Biochemist: The target is a thermonuclease family protein from Priestia: MRIHVVRVIDGDTIEGEFFKKILEVEVRFKVHFRFMGIDAPEKTGETKPLGLASMEYLKQRIEGKKVKVKVLGKDKYGRWLAYVFFEGVNINDELVEKGYAIYRTY

The starting minibinder is: MVRMNVGILNPGDDEDDEDSYIWPYEAEFPDKDLEKAIKKAIKEVKKAHPNAVKIRVEVEIDN

Structure prediction before any mutation:
């Protein structure tokens, strides 16, 4: 599915919006998407400089853009777990390859 | 939790003016059966406001 990236929350979490028609009414959804299978450094505490760098890179890359997401589920916090694609690139993998995140299983 | 707001635009109001929308319906519910809850809310607002010229729904999924 395609979404608009409203804002980057941190190096592995974004707020996106998308629209659906239900009973001929356009419904706007705002949802937090968590990048599936990776972890970025926390932007607070001991890892703050690294977390801010990851967040800033992701902002520069996709904030305000239209991206494709493949949703695989929800976590216990209600975030949608997704692979994120922009210009044909898997951004989950790009973040790891560039050193802004590490691969994790949940 | 899901937060939902349903707004209406009355006849003669400007649809390009965000302040013209009235939001008579607000609900908060668990993130299940979401489409059913949205359909119910739309039907209730149409019933309560039969002269509305536009209906707008905003849904925020947040925990």
């Amino acid at each position: 599915m395609r979404i608009h990236v409203v804002r980057v929350i941190d190096g592995d979490t974004i707020e996106g919006e998308f629209f659906k028609k239900i009973l001929e009414v356009e419904v706007r959804f705002k949802v937090h998407f968590r990048f599936m299978g990776i972890d970025a450094p926390e932007k607070t505490g001991e890892t703050k400089p690294l977390g801010l760098a990851s967040m800033e890179y992701l902002k520069q890359r996709i904030e305000g853009k239209k991206v494709k997401v493949k949703v695989l589920g929800k976590d216990k916090y209600g975030r949608w777990l997704a692979y994120v694609f922009f210009e044909g690139v898997n951004i989950n993998d790009e973040l790891v390859e560039k050193g802004y995140a590490i691969y994790r299983t949940y | 939790m899901v937060r939902m707001n349903v707004g209406i635009l009355n006849p003669g109001d400007d649809e390009d003016d965000e302040d013209s929308y009235i939001w008579p319906y607000e609900a908060e519910f668990p993130d299940k059966d979401l489409e059913k809850a949205i359909k119910k809310a739309i039907k209730e607002v149409k019933k309560a406001h039969p002269n509305a010229v536009k209906i707008r729904v905003e849904v925020e999924i947040d925990n």

Where do they meet?

Structural biologist: The binder's third strand pairs with the target strand carrying R28 and K30, while its helix lies against target I22, L23, V25, V27 and F29. Every structure and binding outcome here comes from computation rather than experiment.

Biochemist: Call the best design so far the parent. If the first trial puts K43R in the binder, what would you anticipate?

Structural biologist: Essentially no predicted change. Either long, basic side chain reaches from the helix to target L23. The parent stays.

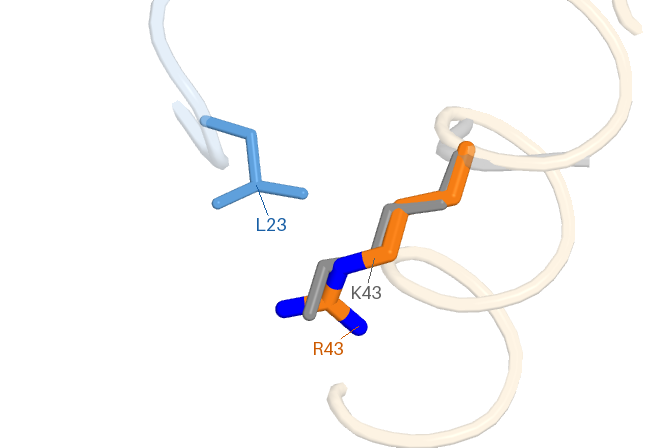
K43R beside target L23, with the old side chain gray, the new one orange and the target blue. Only one of the repeated predictions is pictured each time, with dashes for its possible hydrogen bonds; only those that persist from model to model count as bonds in the text.

Biochemist: Do D31S, K46N, V57A and E58Q undermine the parent?

Structural biologist: Yes, predicted binding weakens, so they are dropped. Salt bridges to target K74 and R28 disappear, and binder I38 loses target V27. Both losses plausibly matter, but no replacement is isolated.

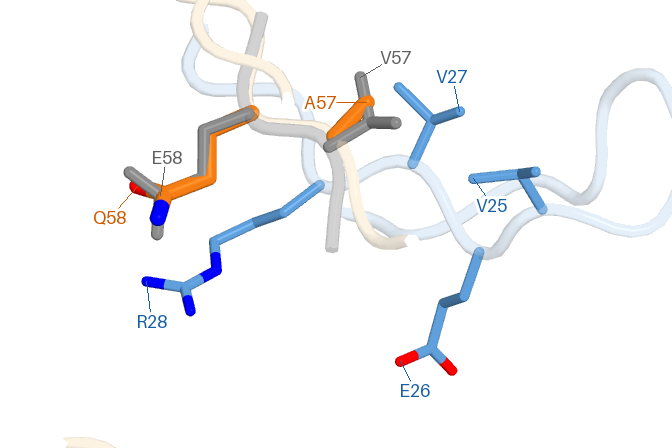
V57A and E58Q with target V25 through R28.

Biochemist: Suppose E35L and D62N are introduced. What happens?

Structural biologist: Binding is predicted to improve, making this the parent. Helix position 35 still meets target I22, a hydrophobic partner that may prefer leucine to glutamate. Loop position 62 shifts from grazing target H32 to grazing Y77. Either replacement could be responsible.

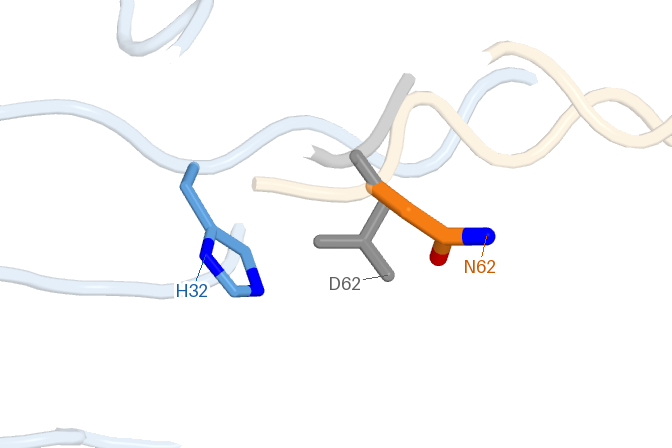
D62N with target H32.

Biochemist: What do E58S and I61R do to the strength of the complex?

Structural biologist: They weaken it greatly in the prediction, and are discarded. Serine trades the salt bridge with target R28 for a hydrogen bond, though binder E60 picks up a bridge. Arginine hydrogen-bonds to target H32 and Y77 but abandons V31 and W80, perhaps a poor exchange for hydrophobic packing.

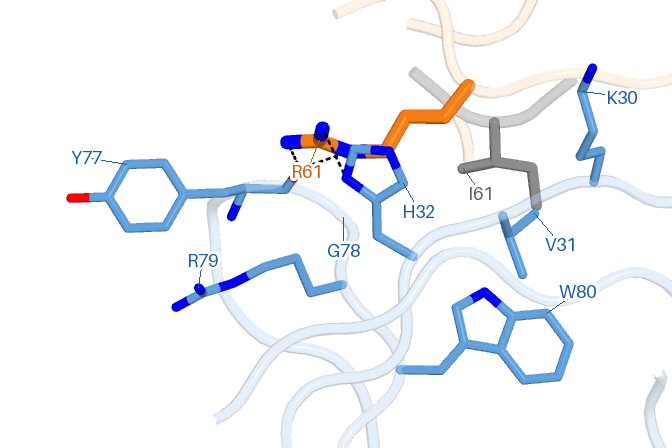
I61R with target V31, H32, Y77 and W80.

Biochemist: What would you anticipate from L35I, I55Y, V57I and I61T?

Structural biologist: A predicted decline, so the parent stands. I35 only brushes target I22, and T61 gains a hydrogen bond but loses target V31 and W80. Y55 and I57 both touch target V25, apparently without compensating.

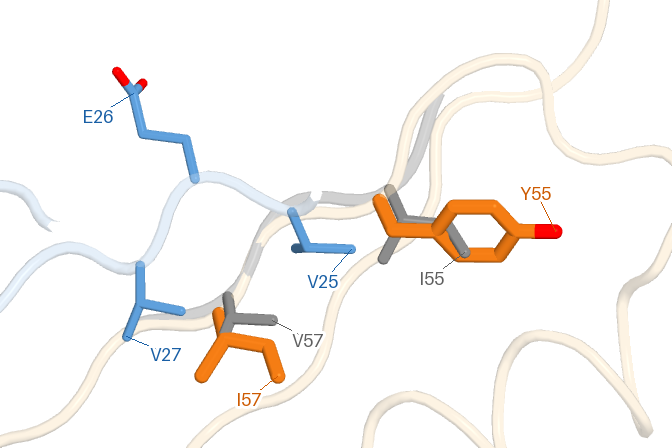
V57I and I55Y with target V25, E26 and V27.

Biochemist: Do K43R and I55L undercut what the parent does well?

Structural biologist: No, modelled binding keeps pace, though neither is kept. Their respective contacts with target L23 and V25 persist, as suits conservative replacements.

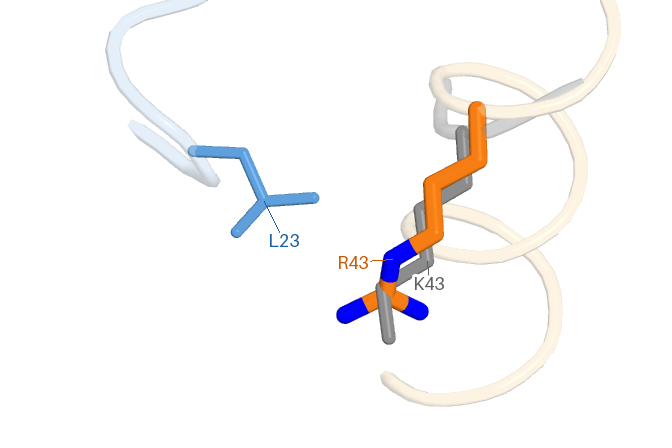
K43R with target L23.

Biochemist: Suppose the binder receives D31W, L35N, V57A and E58Y. What follows?

Structural biologist: Much weaker predicted binding, and no change of parent. W31 finds target F29 and W80, but both salt bridges vanish. The helix also loosens: N35 scarcely reaches target I22, binder K39 and I42 lose it, and I38 loses target F29. The new aromatic contacts seem insufficient to offset that.

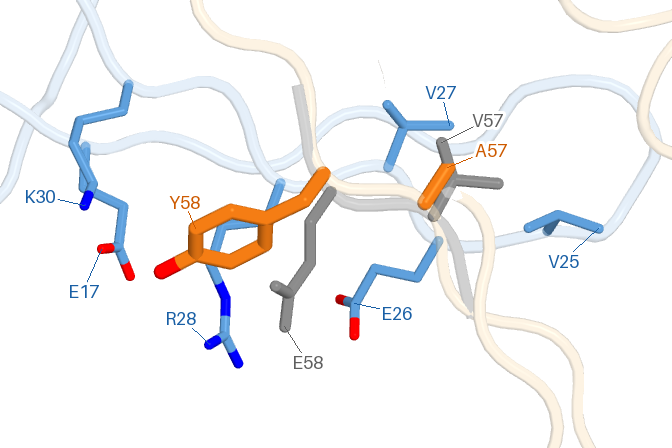
V57A and E58Y with target V25 through R28.

Biochemist: What do E58Q and V59H do to the complex?

Structural biologist: They are predicted to weaken it sharply, and are dropped. No reliable bound arrangement emerges, so contacts cannot explain this. Possibly it is costly to remove the charge facing target R28 while placing a polar ring against F29.

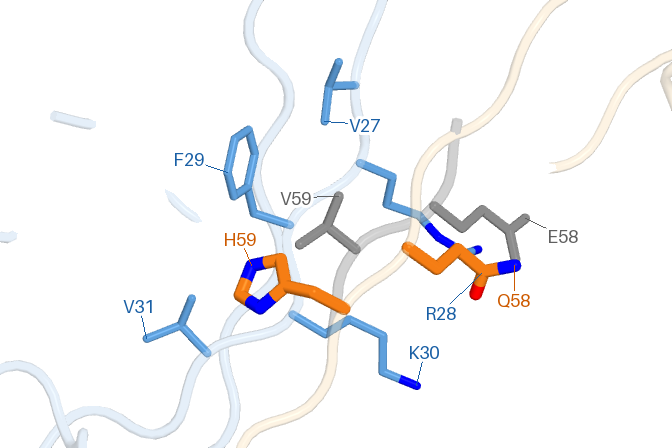
V59H and E58Q with target V27 through V31.

Biochemist: With K43R and V59I, what would you expect?

Structural biologist: About the same computed binding, so the parent remains. Isoleucine preserves the backbone hydrogen bonds to target R28 and K30 and still rests on F29, suggesting room for a slightly larger hydrophobe.

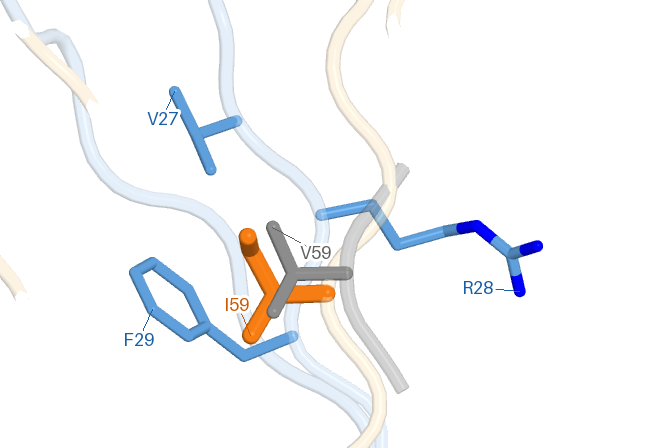
V59I with target V27, R28 and F29.

Biochemist: Does I61M undermine the parent?

Structural biologist: No, it improves predicted binding and is carried forward. Methionine retains target V31 and the backbone bond to K30 but gives up W80, while binder L34 gains target F29. Its flexible, unbranched chain may let the neighbouring surfaces settle together.

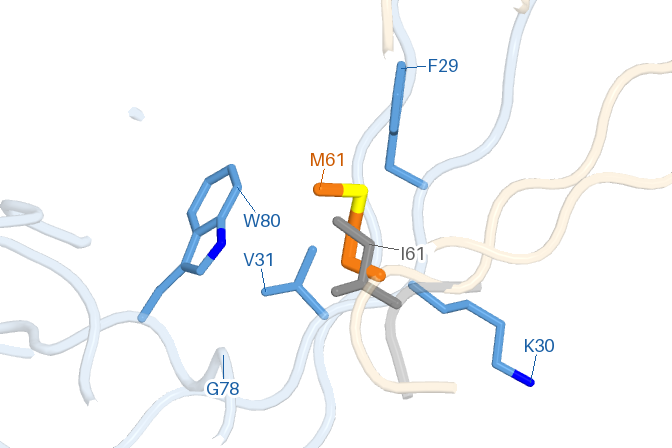
I61M with target F29, K30, V31 and W80.

Biochemist: Suppose Y21W, K43R, E58D and E60D go in together. What happens?

Structural biologist: Predicted binding improves, and all four join the parent. The shorter D58 keeps the salt bridge to target R28 without packing against it, and binder M61 now reaches target F29. W21 has no lasting target contact, R43 still meets target L23, and D60 merely grazes K30. The contacts single out no cause.

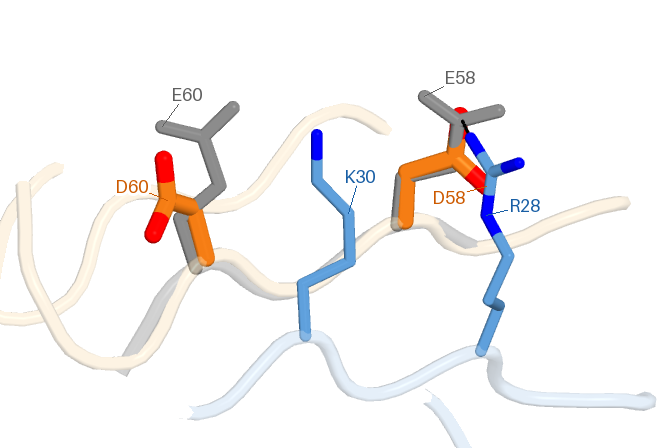
E58D and E60D with target R28 and K30.

Biochemist: What do R43K, V57I, D58E and N62D do to binding strength?

Structural biologist: They lower it in the prediction, so none is retained. E58 fails to bridge to target R28 here, K43 loses target L23, and binder K39 loses I22. D62 stays on target H32 but lacks asparagine's hydrogen bond to the G78 backbone. Any of these losses might outweigh I57's added contact with target V25.

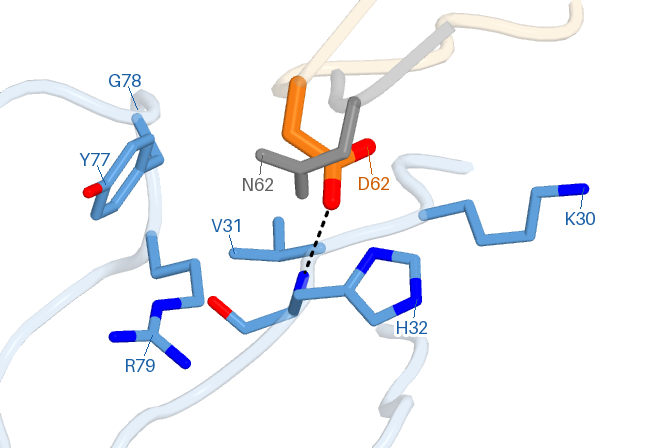
N62D with target H32, Y77 and G78.

Biochemist: What would you anticipate from D19S?

Structural biologist: Essentially no change in modelled binding, and the parent stays. Neither residue at this loop position steadily engages the target.

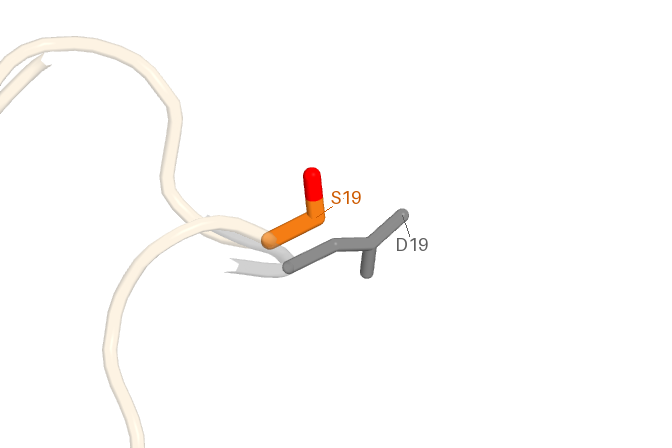
D19S, with no target residue close enough to draw.

Biochemist: Do D31E and I55L compromise the parent?

Structural biologist: No, they keep pace in predicted binding without displacing it. The longer acid still pairs with target K74, and leucine still covers V25, so chemical class may matter more than exact shape here.

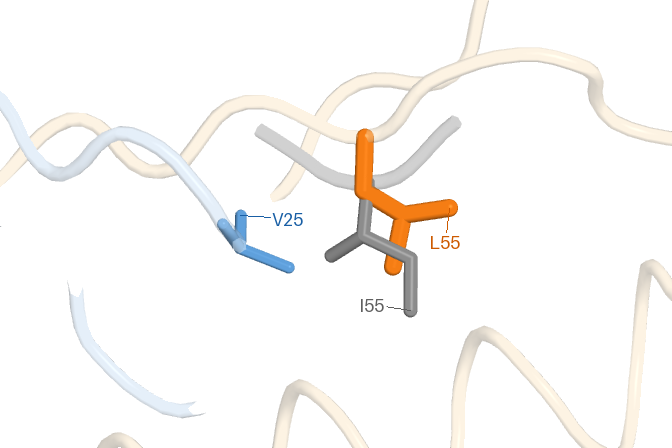
I55L with target V25.

Biochemist: Suppose K46R is introduced. What happens to binding?

Structural biologist: Little change is predicted, and K46 stays. Both side chains can donate a hydrogen bond from the helix to the backbone of target L23.

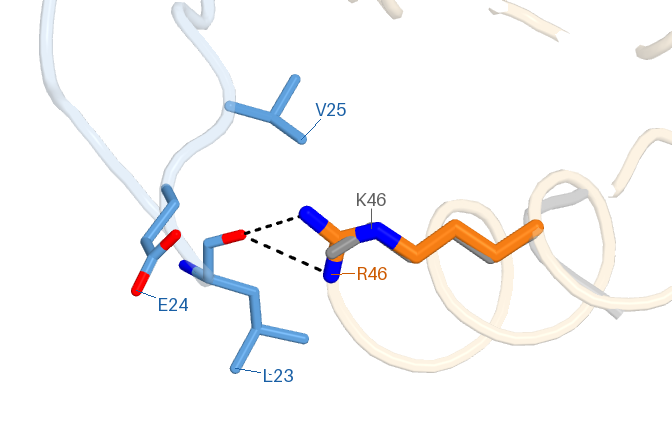
K46R with target L23, E24 and V25.

Biochemist: What do K46R and D60S together do to the complex?

Structural biologist: They weaken its computed binding, so the parent holds. Since K46R alone is neutral, suspicion falls on D60S. Either residue at 60 only skims target K30, although binder L34 loses target F29. Longer-range attraction between aspartate and that lysine might matter, but the contacts leave this unresolved.

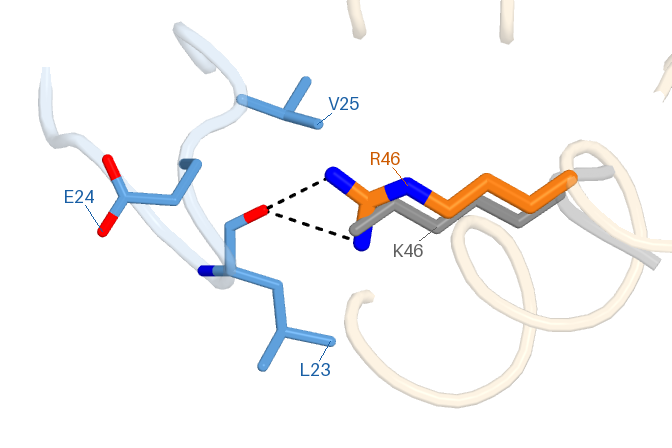
K46R near target L23, E24 and V25.

Biochemist: Which design is best overall?

Structural biologist: The one carrying Y21W, E35L, K43R, E58D, E60D, I61M and D62N, with a confidently modelled interface and far better predicted binding than the start: MVRMNVGILNPGDDEDDEDSWIWPYEAEFPDKDLLKAIKKAIREVKKAHPNAVKIRVDVDMNN

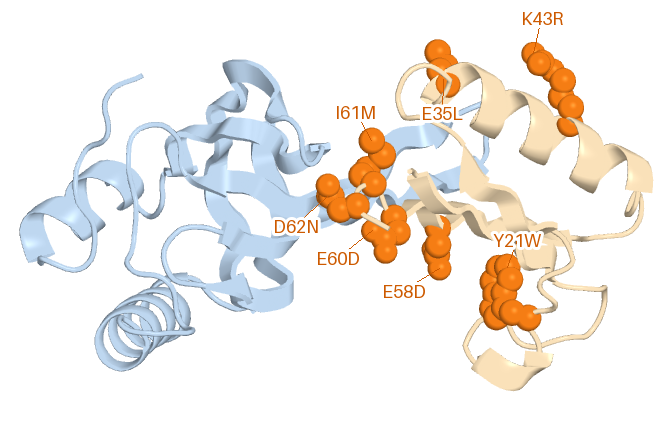
The whole final complex, with the target pale blue, the binder pale orange and side chains that differ from the start as orange spheres.

Biochemist: So what does this target want from a binder?

Structural biologist: The predictions favor a paired strand backed by hydrophobic packing. Binder 57 and 59 supply backbone hydrogen bonds and cover target V27 and F29, with valine at 57 and valine or isoleucine at 59. Isoleucine or leucine suits 55, and methionine at 61 is the only gain isolated to one replacement. On the helix, L34, L35, I38 and I42 cover the target's hydrophobic patch, with long basic side chains at 39, 43 and 46 around target L23.

Around that core, they favor acids at binder 31 and 58 facing target K74 and R28, aspartate over serine at 60, and asparagine at 62 for the backbone of target H32 and G78. They discourage removing those acids, putting polar residues at 35, 59 or 61, and resizing V57, though these warnings rest on trials with several replacements at once.